# Fitting a nanobody to the acids and aromatics of a nucleoside deaminase

Carboxylates and aromatic rings ask different things of a binder. An acidic side chain needs hydrogen bonds or a positive charge to make up for the water it loses, while an exposed ring needs a close-fitting nonpolar surface. This site on a Chloroflexota nucleoside deaminase has both, spread over helices and loops, and the binder facing it is a nanobody of 112 residues.

Target sequence: MTVEHDRFMRLALDEARLAEREGNAPVGCVIVRDGQVIARGHNLVYTTFDVTAHGETVALRNAGKAVGTVEFPGATLYTTFEPCSMCLSAMILARIGTLVLGGKNRPGGGRYSVESFMELNGWKSRLTVVSGVLQEQGETIFND

Starting nanobody: EVQLVESGGGLVQAGGSLRLSCVASGITRPLYVMAWYRQPPGNERDWVATINVVQTKYADSVKGRFTVSRDNAKNTLYLQMNSLEPEDTATYYCWDIRRDIWGQGTLVTVSS

In silico complex, binder last:
């Protein structure tokens, strides 16, 4: 893992901490392109009562507002915990190039393995997945 | 292991009051987003109330009679039930929404 991935994942963890203090699910996300953070977001489900307001979808929404486009080729999305199928599909629609994730669902126990969903849909050529970046921190904040 | 245990149920006459407690154990963070549900005999669970850090929301059938509160120092969620009606008879459950953990329930019986 690069020092650069750790740096951006720490920013995503800062967002996860904000979500935790708000009483939302502690998942944070940043979107980076050309070495710059173009958007941030964190889970807002329980403060807005919006079931779709996951950290990843909130960050994508904020990127659209900030950049004025609906697609982000060459962008890397950092999320503190393994995304669900809704958020993964949103990344595909948004043309995100790379997903970097921290914490993961337990092996064999999760219905929404990123690896399995990518394989099922034939998306490996469309989205590069990097896992294990600050994994313990992502899992600790999510599971505590 | 996180566990939720409800208590305070019992038999009460219509018009009476009860306070239910839901005590959490095995947690390292506050109970931020919690709900009360109830299951009348022979029926499905019905939503009663949800509390988050911003607000508390109530089902129309309990507004003005029931109040949710919490004591984070004791990891305890409360449901104060006033002006009880026979239709409030149910097993009451607390739910930690983020962790998706339910308690085992406490029975409330309201006699006329």
């Amino acid at each position: 893992m690069t020092v650069e991935h750790d740096r951006f994942m720490r920013l995503a963890l800062d967002e996860a901490r904000l979500a935790e203090r708000e009483g939302n699910a502690p998942v944070g996300c940043v979107i980076v392109r050309d070495g710059q953070v173009i958007a941030r977001g964190h889970n807002l489900v329980y403060t807005t009562f919006d079931v779709t307001a996951h950290g990843e979808t909130v960050a994508l929404r904020n990127a659209g507002k900030a950049v004025g486009t609906v697609e982000f080729p060459g962008a890397t999305l950092y999320t503190t915990f393994e995304p669900c199928s809704m958020c993964l599909s949103a990344m595909i629609l948004a043309r995100i190039g790379t997903l970097v994730l921290g914490g993961k669902n337990r092996p064999g126990g999760g219905r929404y393995s990123v690896e399995s969903f990518m394989e099922l849909n034939g998306w490996k050529s469309r989205l590069t997945v990097v896992s294990g970046v600050l994994q313990e921190q992502g899992e600790t904040i999510f599971n505590d | 292991e996180v566990q939720l245990v409800e208590s305070g149920g019992g038999l009460v006459q219509a018009g009476g009051s009860l306070r239910l407690s839901c005590v959490a154990s095995g947690i390292t963070r506050p109970l931020y987003v919690m709900a009360w549900y109830r299951q009348p005999p022979g029926n499905e669970r019905d939503w009663v109330a949800t509390i988050n850090v911003v607000q508390t929301k109530y089902a129309d059938s309990v507004k003005g009679r029931f109040t949710v509160s919490r004591d984070n120092a004791k990891n305890t969620l409360y449901l104060q039930m006033n002006s009880l009606e026979p239709e409030d008879t149910a097993t009451y459950y607390c739910w930690d929404i983020r962790r998706d953990i339910w308690g085992q329930g406490t029975l409330v019986t309201v006699s006329s």

Numbering runs sequentially along each chain, not by an antibody scheme. All structures and binding effects here are inferred by computation, not observed in experiments.

At the start, the nanobody's R29 in CDR1 and R98 in CDR3 both form salt bridges with target E20, and R29 also pairs with target D144. Nanobody V33 and I97 lie against target Y46, while CDR2 meets target E22, Y46, T47 and F49. Each design is made from, and compared with, the best one so far: the working design.

## V33→I and V54→K

What happens with V33→I in CDR1 and V54→K in CDR2? The pair is predicted to strengthen binding, and both substitutions enter the working design.

The partners stay the same: position 33 rests against target Y46 and position 54 against target T47. Isoleucine's extra carbon may fill the space beside the ring better, and lysine's hydrocarbon stem can stand in for valine. This design alone cannot divide the credit.

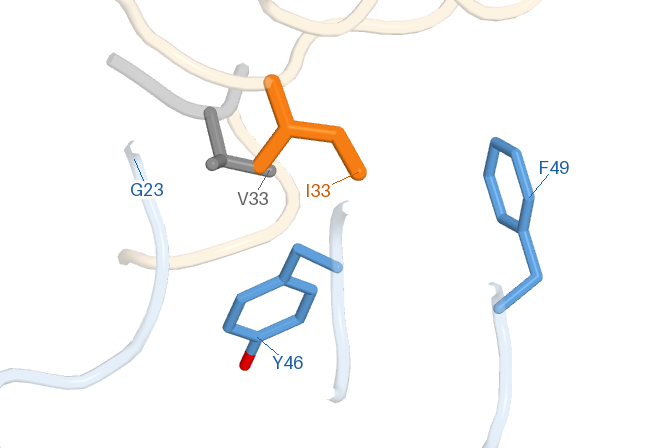
V33→I near target G23, Y46 and F49, with the old side chain in gray, the new one in orange and target residues in blue. Throughout, dashed lines are the polar contacts of just the one model drawn; only those that persist from model to model count as bonds in the text.

## Q55→Y

How does an aromatic ring fare at CDR2 position 55? Q55→Y ranks worse, so glutamine stays.

The glutamine only grazes target T47 and F49. A tyrosine could in principle lean on the phenylalanine, but the variant has no reliably modelled binding position, and the contacts offer no explanation.

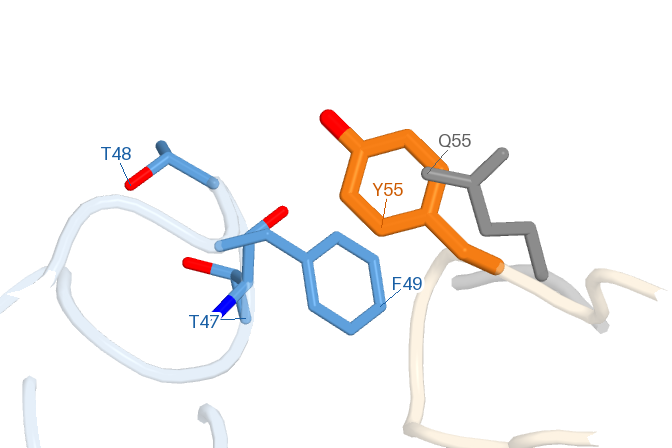
Q55→Y laid onto the earlier design's pose, with target T47, T48 and F49.

## N52→Y and I97→M

What about N52→Y in CDR2 combined with I97→M in CDR3? Predicted affinity decreases sharply, and neither is kept.

Both original residues meet target Y46: N52 hydrogen-bonds to its backbone and I97 makes nonpolar contact. With no dependable model of the new complex, either change could be responsible.

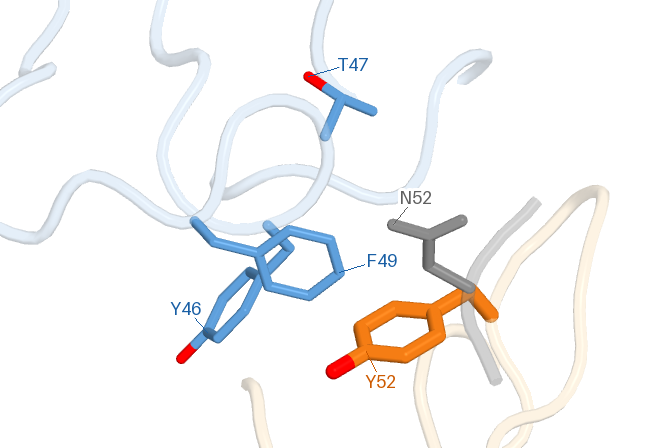
N52→Y with target Y46, T47 and F49.

## N52→W

And a single substitution there, N52→W? It ranks far worse, so asparagine remains.

Again the placement of the nanobody is uncertain. Both designs with a large ring at 52 fare badly, which suggests that the bond to the target's Y46 backbone needs a small polar group at just the right distance.

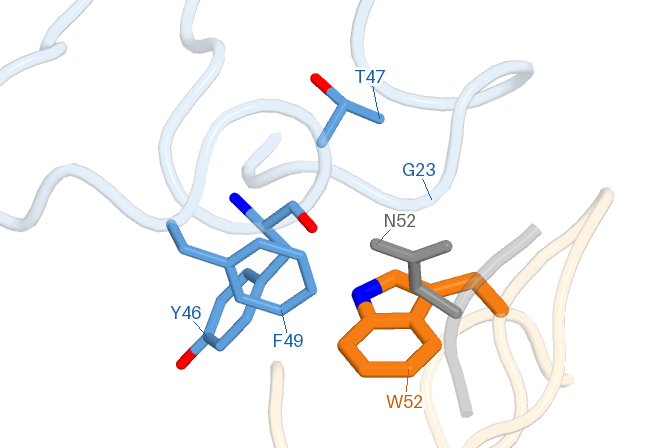
N52→W with target G23, Y46, T47 and F49.

## T50→N

What does T50→N do in CDR2? It is predicted to weaken binding greatly and is dropped.

Threonine sits against target F49 and has a methyl group to offer the ring. Asparagine is more polar and lacks threonine's branch near the backbone. Either difference could matter, but the variant's pose is too uncertain to tell.

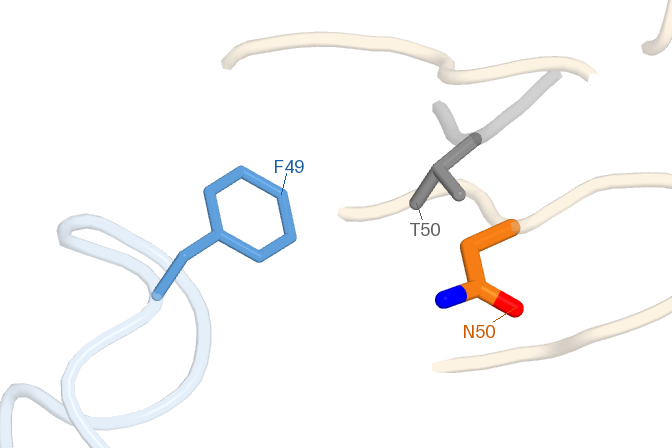
T50→N beside target F49.

## R98→H

How does the interface respond to R98→H in CDR3? Predicted affinity increases greatly, and histidine joins the working design.

Arginine had a salt bridge to target E20, a hydrogen bond to the N24 backbone and contact with Y46. Histidine gives up the first two, instead nestling against target A25, Y46 and F142 and hydrogen-bonding to Y46.

The rest of the interface shifts too. Nanobody T28 gains contact and a backbone hydrogen bond with target D144, and R29 reaches target I141. Meanwhile R29 loses its close packing with E20, T50 with F49, and I97 with Y46. A compact polar ring probably suits this spot better than a long cation, and may let CDR1 settle against the end of the target chain. A salt bridge in a model is not necessarily the best use of a position.

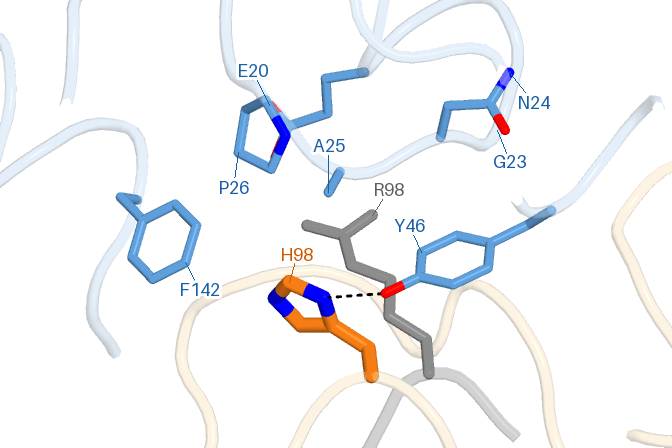
R98→H with target E20, G23, N24, A25, P26, Y46 and F142.

## V53→A

What follows from trimming CDR2 with V53→A? The design ranks better, and alanine is carried forward.

Valine pressed against target G23, whereas alanine only brushes E22, G23 and T47. Nanobody Q55 also loses contact with target F49, and H98 with A25 and F142. These losses do not explain an improvement, though one possibility is that valine was crowding the target's loop.

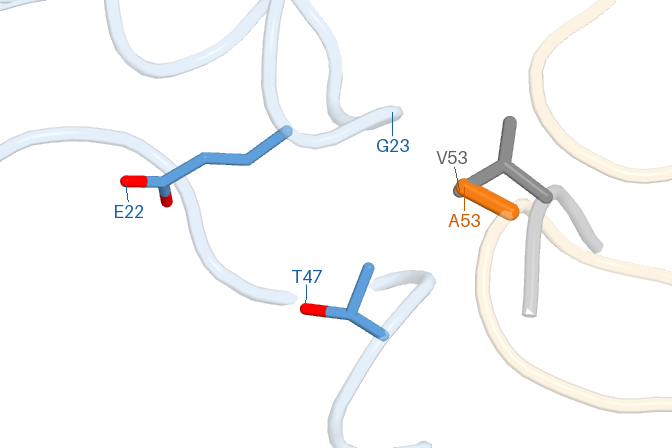
V53→A with target E22, G23 and T47.

## R29→N

What if CDR1 takes a neutral amide, R29→N? Binding is predicted to weaken substantially, so arginine stays.

R29 spans two parts of the target. It forms a salt bridge with E20, hydrogen-bonds to the I141 backbone, lies along I141, N143 and D144, and bonds to D144 through its own backbone. Asparagine manages only a bond to the N143 backbone and contact with D144. Nanobody I27 loses its contact with D144, T28 its hydrogen bond there, and Y32 its contact with target A25. Arginine's reach and charge seem to hold this whole loop in place.

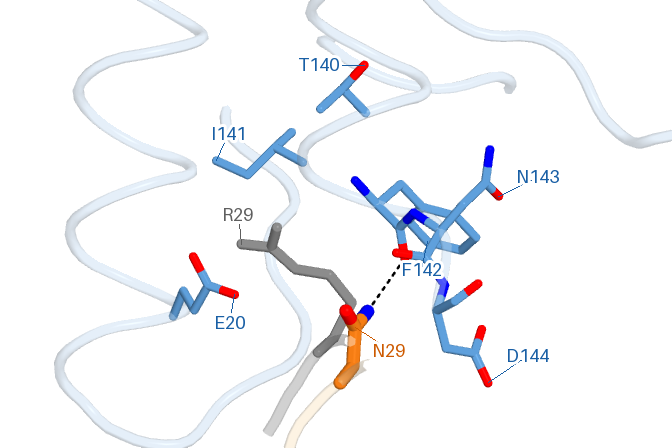
R29→N with target E20 and T140 through D144.

## R29→S and T50→P

How do R29→S in CDR1 and T50→P in CDR2 perform together? They rank far worse and are discarded.

No trustworthy pose emerges. Serine lacks the length and charge that link R29 to target E20 and I141, and proline could distort the strand that presents T50 to target F49. Their separate effects are unknown.

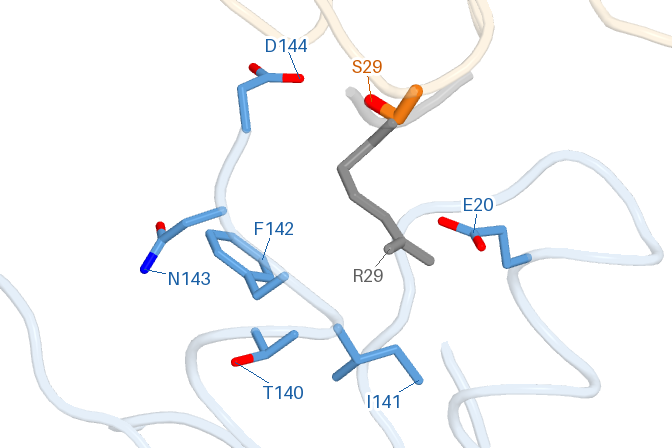
R29→S laid onto the earlier design's pose, with target E20 and T140 through D144.

## I33→R

Is there a place for a charge in CDR1, with I33→R? Predicted affinity decreases steeply, and isoleucine is retained.

In the working design, I33 touches both target Y46 and F49. Arginine can interact well with aromatic rings, but here it may be too long and too polar. The variant cannot be placed on the target with confidence.

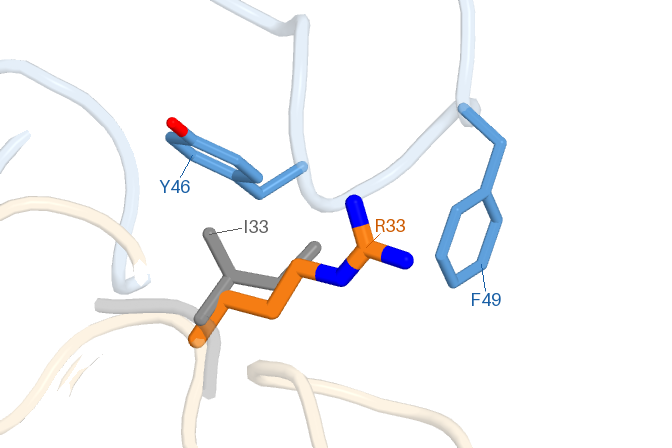
I33→R with target Y46 and F49.

## I33→L

What about the isomer, I33→L? This design also ranks far worse and is set aside.

Its binding position is unresolved too. Leucine matches isoleucine in size and hydrophobicity but branches one carbon farther out. Valine and isoleucine both branch at the β-carbon, so that shape may be what fits against the target's two rings.

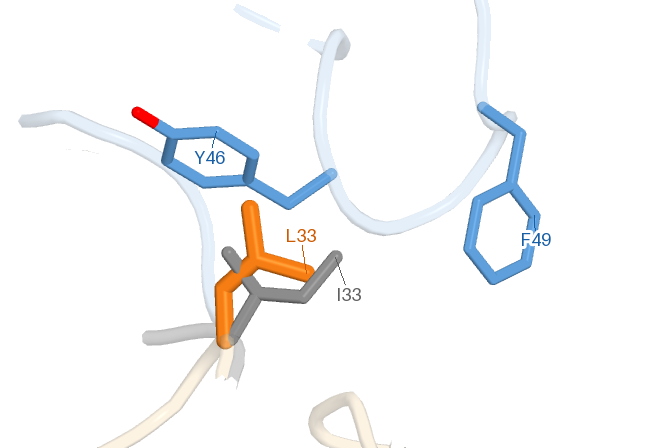
I33→L laid onto the earlier design's pose, with target Y46 and F49.

## I27→N and H98→Y

What comes of pairing I27→N in CDR1 with H98→Y in CDR3? The combination is predicted to weaken binding severely, and the working design stands.

I27 lay against target D144, while H98 touched and hydrogen-bonded to target Y46. Tyrosine may be too long to repeat that bond, but without a credible pose or a single substitution, the loss cannot be assigned.

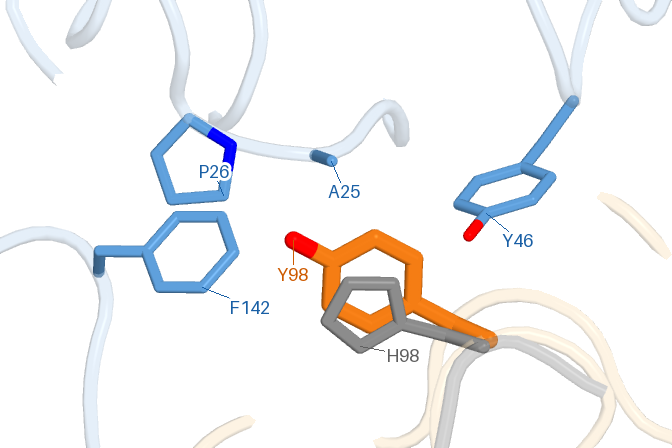
H98→Y laid onto the earlier design's pose, with target A25, P26, Y46 and F142.

## K54→V

Does it matter if CDR2 gets its original valine back, K54→V? Predicted affinity is essentially unchanged, and lysine stays.

Either residue contacts target T47, and with valine, nanobody Q55 regains contact with target F49. The charge appears unnecessary. This hints that V33→I drove the earlier paired gain, although the surrounding design has changed since then.

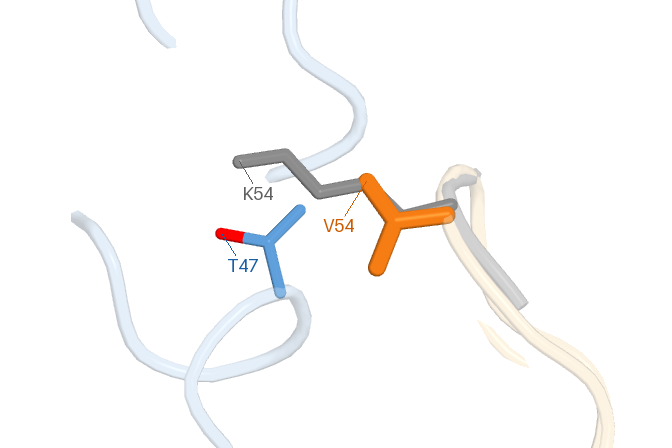
K54→V beside target T47.

## P30→G and R99→S

What is the effect of P30→G in CDR1 with R99→S in CDR3? The design ranks far worse, and both original residues are kept.

P30 rested against target E20, and R99 formed a salt bridge with target D144. Glycine may loosen the loop, and serine removes the charge. The modelled complex is unreliable, and either change could account for the loss.

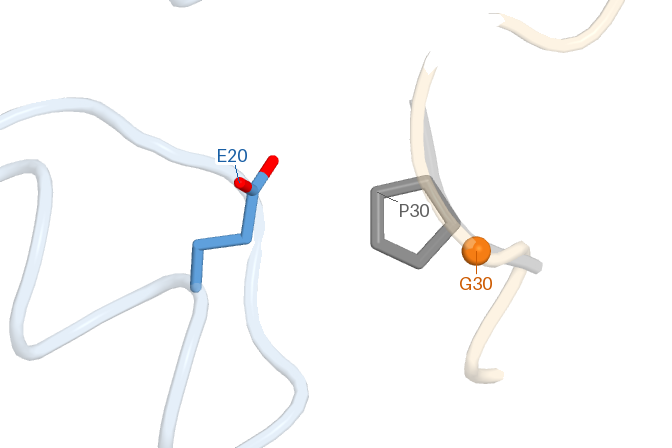
P30→G laid onto the earlier design's pose, with target E20.

## G26→Y and I33→M

How does CDR1 respond to G26→Y with I33→M? Predicted affinity decreases markedly, so neither is adopted.

G26 had only a glancing contact with target D144, while I33 met Y46 and F49. The variant yields no convincing pose. Methionine's lack of a β-branch fits the pattern at 33, but the bulky tyrosine could equally be the cause.

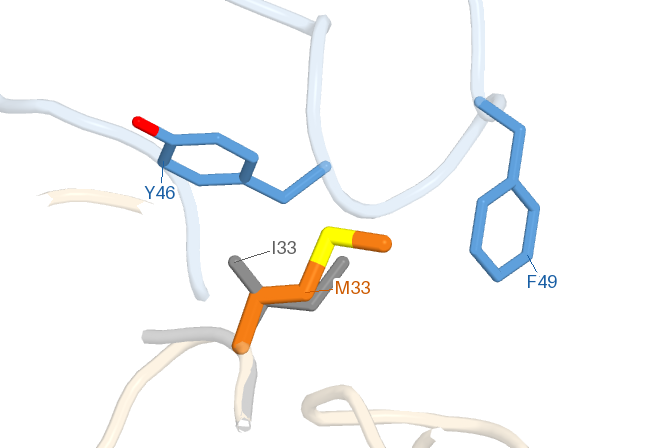
I33→M laid onto the earlier design's pose, with target Y46 and F49.

## The resulting nanobody

The best design carries V33→I, V53→A, V54→K and R98→H. It ranks far better than the start, and its interface is predicted with confidence.

Final sequence: EVQLVESGGGLVQAGGSLRLSCVASGITRPLYIMAWYRQPPGNERDWVATINAKQTKYADSVKGRFTVSRDNAKNTLYLQMNSLEPEDTATYYCWDIHRDIWGQGTLVTVSS

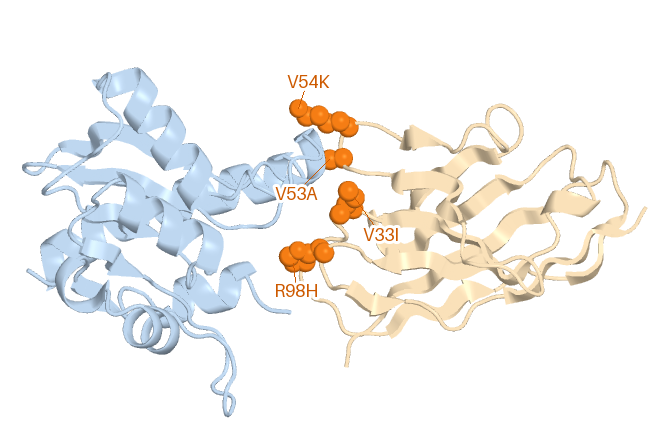
The whole final complex, with the target in pale blue, the nanobody in pale orange and side chains that differ from the start as orange spheres.

## What this target wants from a binder

On the acidic side, the predictions favor a long, positive side chain at nanobody position 29, linking target E20 to the stretch from I141 to D144. Nanobody I27, T28 and R99 add contacts with D144, and P30 with E20. Y32 hydrogen-bonds to E20 and covers target G23 through P26 and Y46. None of these supporting positions is tested alone.

Around target Y46 and F49, the predictions favor precise shape: β-branched isoleucine at 33, threonine at 50, asparagine at 52 for the backbone hydrogen bond, and histidine rather than arginine at 98. Nanobody K57 also covers F49. Alanine is preferred to valine at 53, while 54 accepts valine or lysine.

The changes to avoid, by these predictions, are shortening R29, placing leucine or arginine at 33, putting asparagine at 50, and adding large rings at 52 or 55.